Engineer: The target is a DUF6180 family protein from Paracoccus, possibly one domain of it. Its sequence is: MRSSLGIPFNVPARNGAFPPMRSGSGGLILWSYLRSDSMTAFGTHGELSMTRFTLLLSAAGLCGLSLPAFAQNADFSLTYHVERTPAAQLSIETCGDVVAQMAQQAGLRADTQSHPGQLVTVIGGDEGNGAFIAQCIAVEGTTVSVVQGIDYRQQKGSLGNFADQAFAAVKAAVN
The starting binder, a nanobody numbered sequentially along the chain, is: EVQLVESGGGVVQPGGSLRLSCVASRIISDLSFIAWYRQTPGNQRDWLATITQQGLAFYADSVKGRFTVSRDNAKNTVYLQMNSLRPEDTALYYCRDAENDYWGQGTLVTVSS

Analyst: Every structure and every verdict here is computed: predicted interface scores decide which design ranks higher, and no affinity has been measured.

Engineer: The first candidate changes phenylalanine 58 to tryptophan. Phe58 is in the binder's CDR2 and packs against the target's Val98, Gln101, Met102 and Ala169. Would swapping the running best for this variant improve our predicted hit?

Analyst: No, a large predicted setback, so the starting design stays the running best. Trp58 reaches the same four target residues, so the contacts alone don't explain the drop. One inference is that the bulkier double ring fits less comfortably in a space that already holds a phenylalanine.

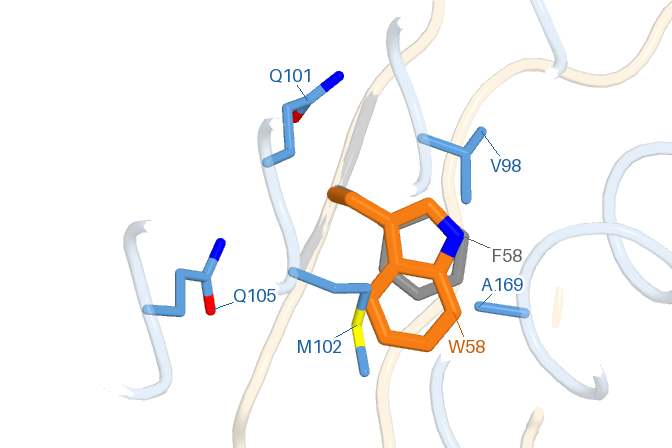
Phenylalanine 58 to tryptophan, with target residues Val98, Gln101, Met102, Gln105 and Ala169; the old side chain is gray, the new one orange and the target blue. Each close-up shows one of several predicted models, with close polar atoms joined by dashes; some don't hold up in repeat predictions, and the text doesn't count them.

Engineer: Next, tyrosine 59 to valine, also in CDR2. Tyr59 uses its backbone to hydrogen-bond the target's Gln101. Evaluate it: better binder, worse binder, or equivalent?

Analyst: Worse binder, by a wide predicted margin, and it is not carried forward. Val59 keeps the backbone hydrogen bond to Gln101, as a change of side chain allows. What disappears is a large, polar aromatic ring. That ring probably matters, but the listed contacts don't show how.

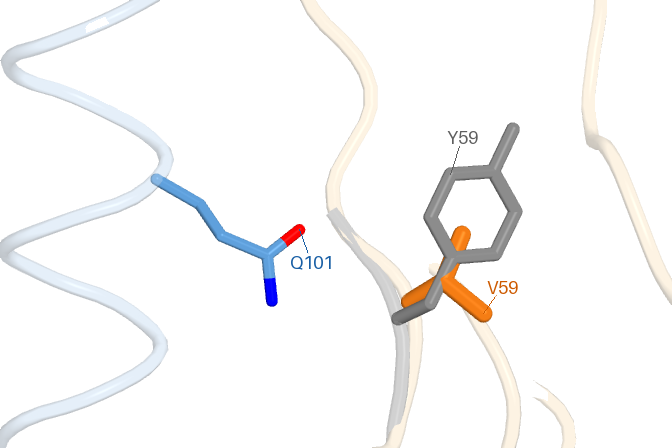
Tyrosine 59 to valine beside the target's Gln101, with the old binder laid onto the new pose.

Engineer: Now threonine 50 to asparagine. Thr50 is in CDR2 and makes only slight contact with the target's Ala172. Classify the predicted effect on interface affinity: enhancing, neutral, or detrimental?

Analyst: Detrimental, and strongly so in the prediction; the running best is unchanged. The model doesn't settle on a reliable placement for this variant, so there are no new contacts to interpret. Asparagine is a little larger than threonine and carries an amide, and a tight spot might tolerate that poorly, but this is a guess.

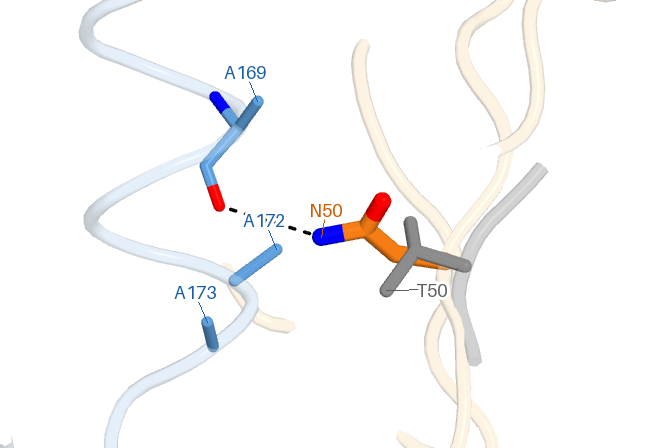
Threonine 50 to asparagine, with target residues Ala169, Ala172 and Ala173.

Engineer: Alanine 57 to threonine. Ala57, in CDR2, hydrogen-bonds the target's Gln105 through its backbone. Does the change make this a weaker binder of the target?

Analyst: No, predicted binding is about the same, and the running best keeps its alanine. The backbone hydrogen bond to Gln105 remains, and Thr57 adds another hydrogen bond to the same residue. The extra bond brings no clear predicted gain, perhaps because Gln105 is already held by the backbone.

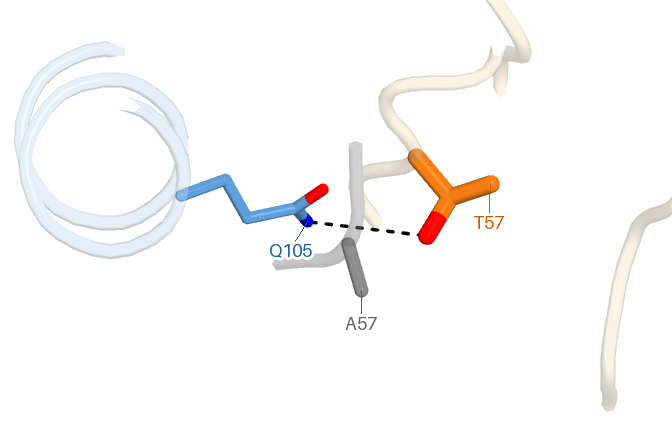
Alanine 57 to threonine beside the target's Gln105.

Engineer: Phenylalanine 33 to proline, in CDR1. Phe33 lies against the target's Ala168, Ala169 and Ala172. Tell me if this compromises binding.

Analyst: Yes, the prediction is that binding is badly compromised, and Phe33 stays. Pro33 only grazes Ala168 and Ala172 and loses Ala169. The likely reason is lost hydrophobic surface: a flat aromatic ring can cover several small alanines at once, and proline is too small to do the same.

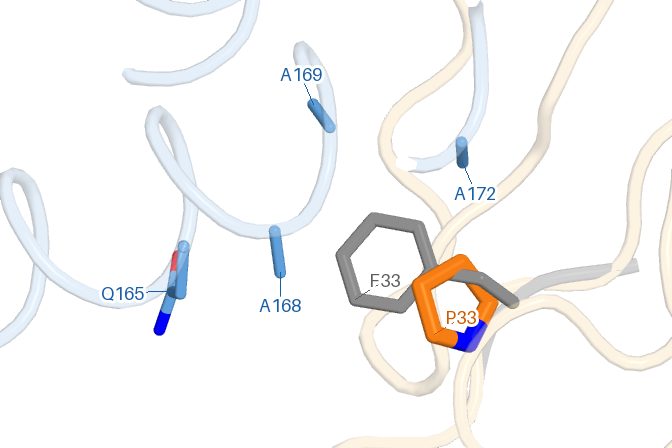
Phenylalanine 33 to proline, with target residues Gln165, Ala168, Ala169 and Ala172.

Engineer: Alanine 35 to leucine, also in CDR1. Ala35 just brushes the target's Ala172. Would swapping the running best for this variant improve the predicted hit?

Analyst: No, a large predicted setback, and the running best is kept. The variant's placement is too uncertain to read contacts from. Leucine is much bulkier than alanine, so crowding is a reasonable inference, though no contact confirms it.

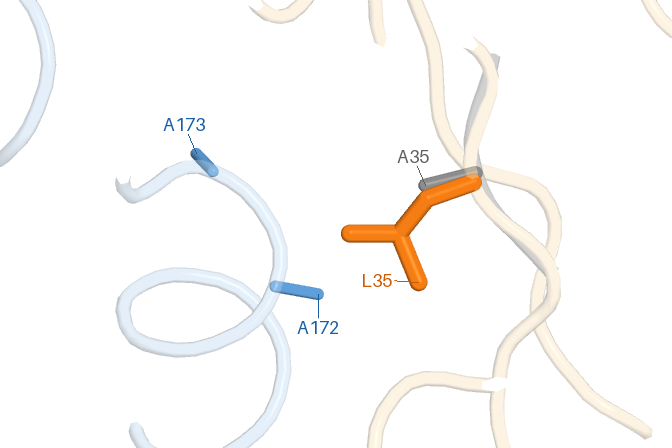
Alanine 35 to leucine, laid onto the earlier design's pose, with target residues Ala172 and Ala173.

Engineer: Back to phenylalanine 33, this time to serine. The old residue has the same contacts as before, with Ala168, Ala169 and Ala172. Better binder, worse binder, or equivalent?

Analyst: Worse binder, again by a large predicted margin, so the phenylalanine remains. Ser33 holds no lasting contact with the target. Elsewhere, the side chain of the binder's Arg96 gains a hydrogen bond to the backbone of Val174, while that of Tyr37 loses one to the backbone of Ala172. The likely reason is that serine, small and polar, can't replace the ring's hydrophobic cover.

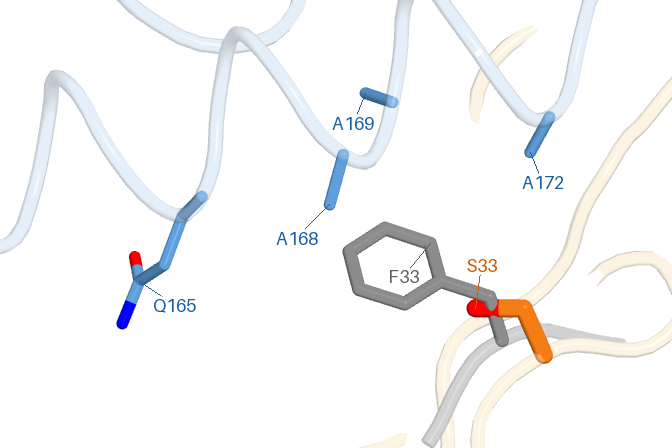
Phenylalanine 33 to serine, with target residues Gln165, Ala168, Ala169 and Ala172.

Engineer: Tyrosine 59 to asparagine. As before, Tyr59's listed contact is its backbone hydrogen bond to Gln101. Classify the predicted effect on affinity: enhancing, neutral, or detrimental?

Analyst: Detrimental, a plain predicted loss, and the running best stands. Asn59 keeps the backbone bond to Gln101, so the contact list doesn't account for the result. Asparagine is polar but has no aromatic ring, which again suggests that the tyrosine side chain contributes something the list misses.

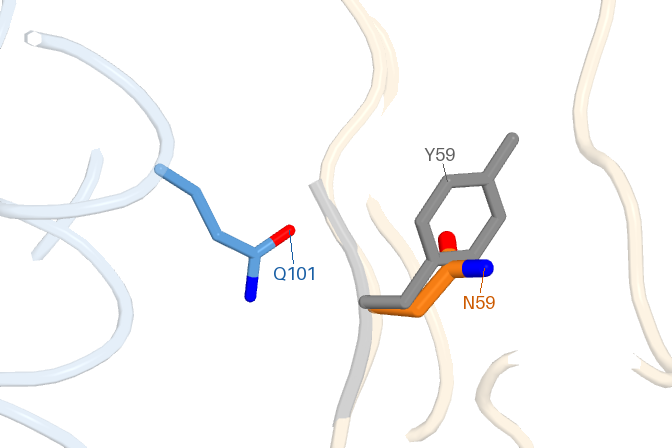
Tyrosine 59 to asparagine beside the target's Gln101.

Engineer: And tyrosine 59 to histidine, which does keep a ring? The old contact is the same backbone bond to Gln101. Does it make this a weaker binder?

Analyst: Yes, weaker in the prediction, and Tyr59 is retained. The backbone bond to Gln101 survives, and the side chain of the binder's Thr50 even gains a hydrogen bond to the backbone of Ala172. Those contacts don't explain the loss. Histidine's ring is smaller than tyrosine's and has no hydroxyl, so a ring alone may not be enough.

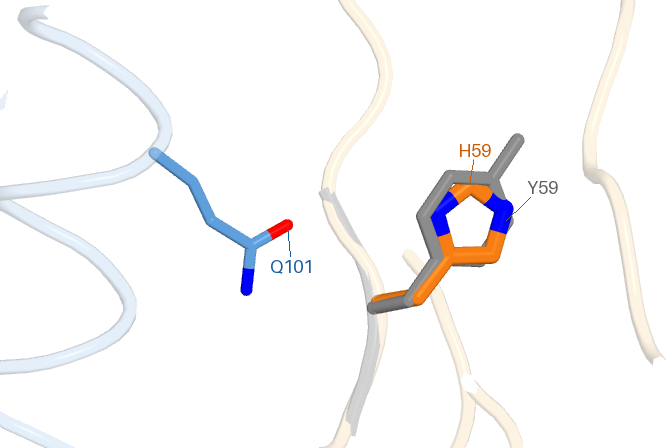
Tyrosine 59 to histidine beside the target's Gln101.

Engineer: Leucine 56 to phenylalanine, in CDR2. Leu56 packs against the target's Gln105. Tell me if this compromises binding.

Analyst: It doesn't; the prediction is that it strengthens it. This candidate becomes the running best, so later changes are made with Phe56 in place. Phe56 still covers Gln105 and now also reaches Met102 and Ala106. The likely reason is the larger hydrophobic surface of the aromatic ring.

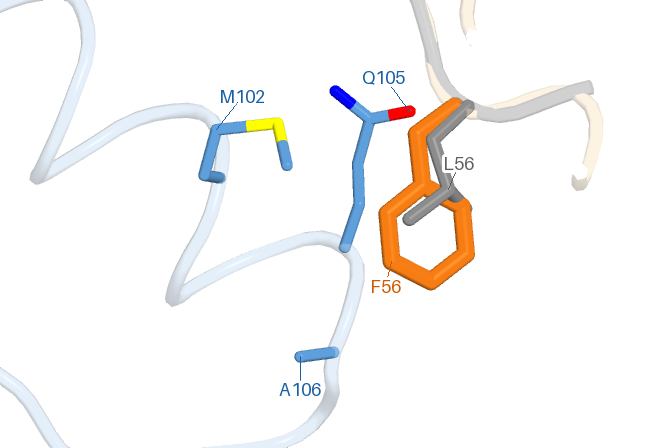
Leucine 56 to phenylalanine, with target residues Met102, Gln105 and Ala106.

Engineer: On that new background, threonine 50 to arginine. Thr50 still makes only slight contact with Ala172. Would swapping the running best for this variant improve the predicted hit?

Analyst: No, a large predicted setback, and Thr50 stays. There is no dependable placement here either, so the contacts can't be read. Arginine is long and charged, and the neighbouring part of the target is rich in small, nonpolar alanines, so a poor match in size and polarity is a fair inference.

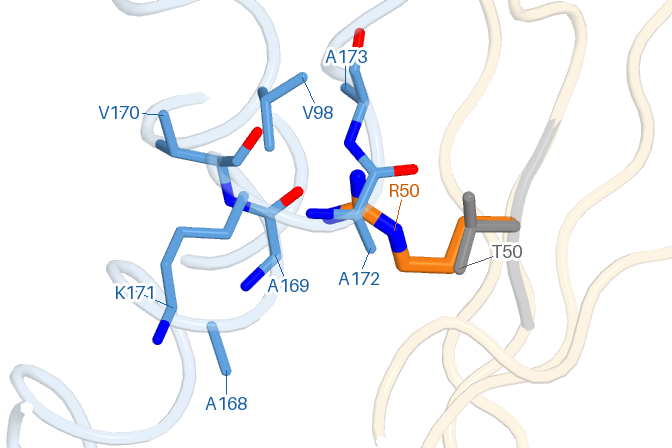
Threonine 50 to arginine, laid onto the earlier design's pose, with target residues Val98, Ala168, Ala169, Val170, Lys171, Ala172 and Ala173.

Engineer: Phenylalanine 33 to serine once more, now with Phe56 present. In this running best, Phe33 touches Gln165 as well as Ala168, Ala169 and Ala172. Better, worse, or equivalent?

Analyst: Worse binder, with a large predicted drop, as on the earlier background; the running best is unchanged. Ser33 again has no stable contact with the target. Whatever Phe56 adds, it doesn't appear to make up for the missing ring at 33.

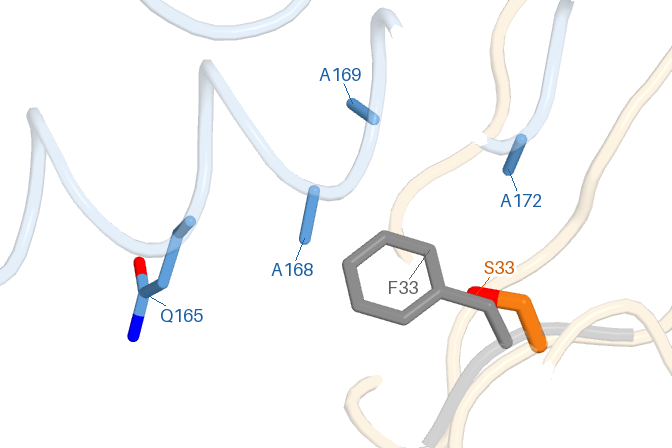
Phenylalanine 33 to serine on the Phe56 background, with target residues Gln165, Ala168, Ala169 and Ala172.

Engineer: Phenylalanine 33 to threonine, then, which has a methyl group that serine lacks. The old contacts are the same four. Classify the predicted effect on affinity: enhancing, neutral, or detrimental?

Analyst: Detrimental, strongly so in the prediction, and Phe33 is kept. Thr33 makes only a faint contact with Ala172. One methyl group probably offers too little hydrophobic surface to stand in for a whole ring.

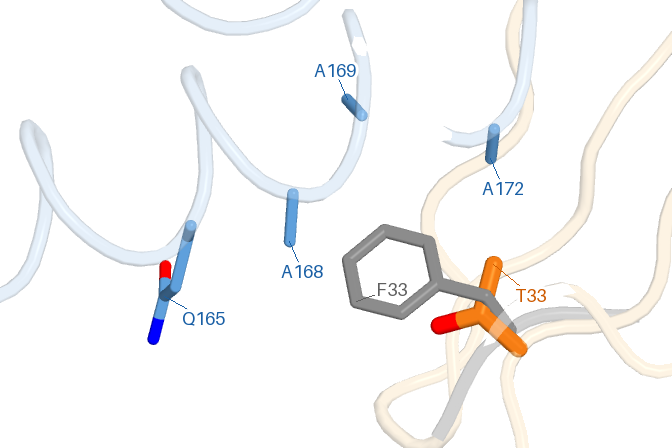
Phenylalanine 33 to threonine, with target residues Gln165, Ala168, Ala169 and Ala172.

Engineer: Alanine 57 to isoleucine. Ala57 still hydrogen-bonds Gln105 through its backbone. Does the change make this a weaker binder?

Analyst: Yes, weaker in the prediction, so Ala57 remains. Ile57 keeps the backbone bond, but the side chain of the binder's Trp47 loses a hydrogen bond to the backbone of Ala172. Isoleucine is bulkier than threonine and can't form a side-chain hydrogen bond, which may be why it fares worse here than threonine did on the earlier background.

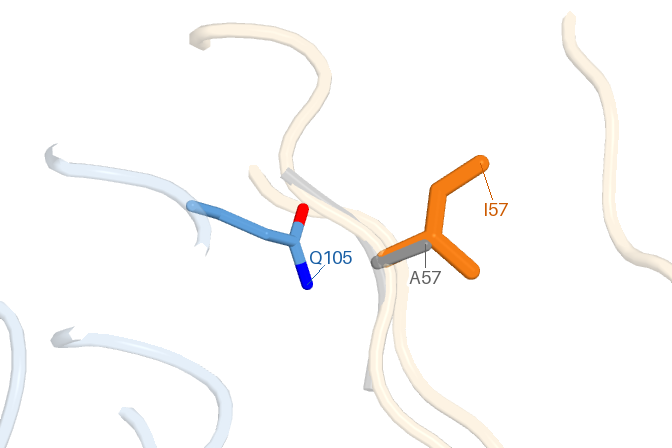
Alanine 57 to isoleucine beside the target's Gln105.

Engineer: Phenylalanine 58 to tyrosine. Phe58 packs against Val98, Gln101, Met102 and Ala169. Tell me if this compromises binding.

Analyst: It doesn't; binding is predicted to be stronger, and this candidate becomes the running best, carrying both Phe56 and Tyr58. Tyr58 keeps all four packing contacts and adds a side-chain hydrogen bond to the backbone of Ala169. Trp47 loses its bond to the backbone of Ala172 here too. The likely gain is a polar contact added without giving up the aromatic packing.

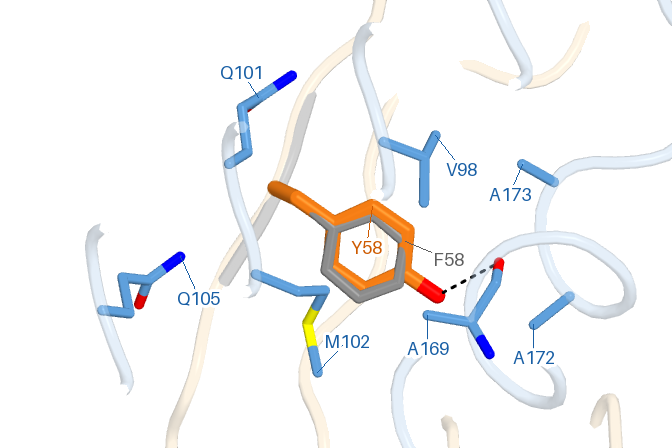
Phenylalanine 58 to tyrosine, with target residues Val98, Gln101, Met102, Gln105, Ala169, Ala172 and Ala173.

Engineer: Threonine 50 to isoleucine, on that background. Thr50 has its usual slight contact with Ala172. Would swapping the running best for this variant improve the predicted hit?

Analyst: No, a large predicted setback, and Thr50 stays. Ile50 does gain packing against Ala169, Ala172 and Ala173. Around it, Tyr37 now packs against Asn175, Arg45 bonds to Asn175 through its backbone, and Tyr58 touches Gln105. In exchange, Gln44 loses Asn175, while Thr52 and Phe56 both lose Met102. A plausible reading is that the larger side chain disturbs its neighbours.

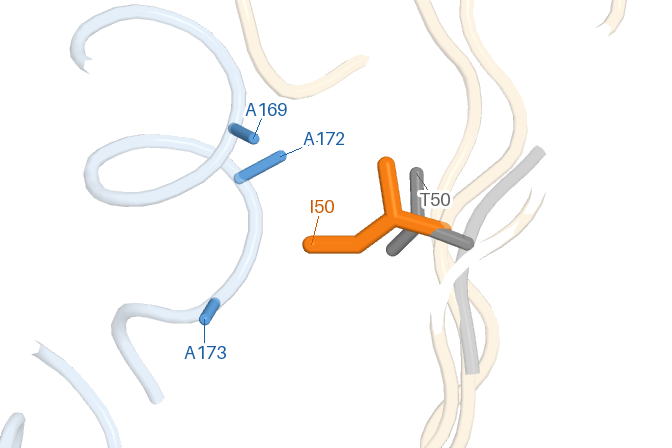
Threonine 50 to isoleucine, with target residues Ala169, Ala172 and Ala173.

Engineer: Which design is the overall best, then?

Analyst: The one carrying leucine 56 to phenylalanine and phenylalanine 58 to tyrosine. It is predicted to be far better than the start, though whether it really binds is unknown. Its sequence is: EVQLVESGGGVVQPGGSLRLSCVASRIISDLSFIAWYRQTPGNQRDWLATITQQGFAYYADSVKGRFTVSRDNAKNTVYLQMNSLRPEDTALYYCRDAENDYWGQGTLVTVSS

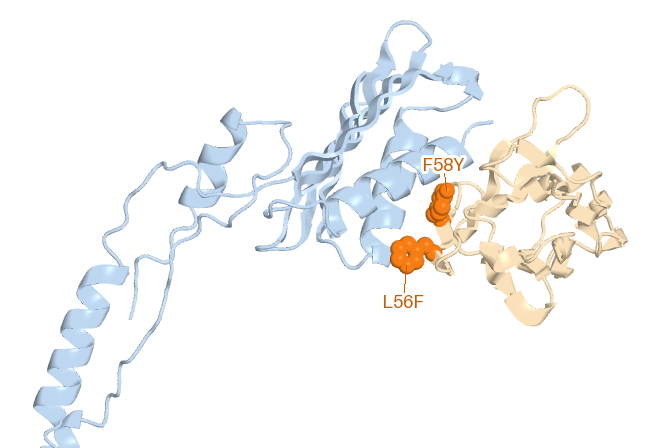
The whole final complex, target pale blue and binder pale orange, with the side chains that differ from the start as orange spheres.

Engineer: What does this target want from a binder?

Analyst: The predictions favor aromatic side chains against its helices. Position 33 needs phenylalanine's broad hydrophobic cover over Ala168, Ala169 and Ala172; proline, serine and threonine all lose it. Position 56 favors phenylalanine over leucine, reaching Met102, Gln105 and Ala106. Position 58 favors tyrosine, which packs and also hydrogen-bonds, while tryptophan looks too large.

Keep tyrosine at 59: valine, asparagine and histidine all rank lower, though the contacts don't say why. Keep position 57 small, since threonine is neutral and isoleucine worse. Avoid enlarging positions 35 and 50, where every replacement tried falls far behind; crowding is the likely cause, not an established one.

The framework contributes as well. Trp47 packs against Thr94, Val98 and Ala173, Tyr37 bonds to the backbone of Ala172 and Val174, and Lys64 forms a salt bridge with Asp97. Those positions are never varied here, so keeping them is sensible caution rather than a tested rule. The binder's Asp61 sits near Asp97, a like charge that could be unfavorable, but no candidate tests it.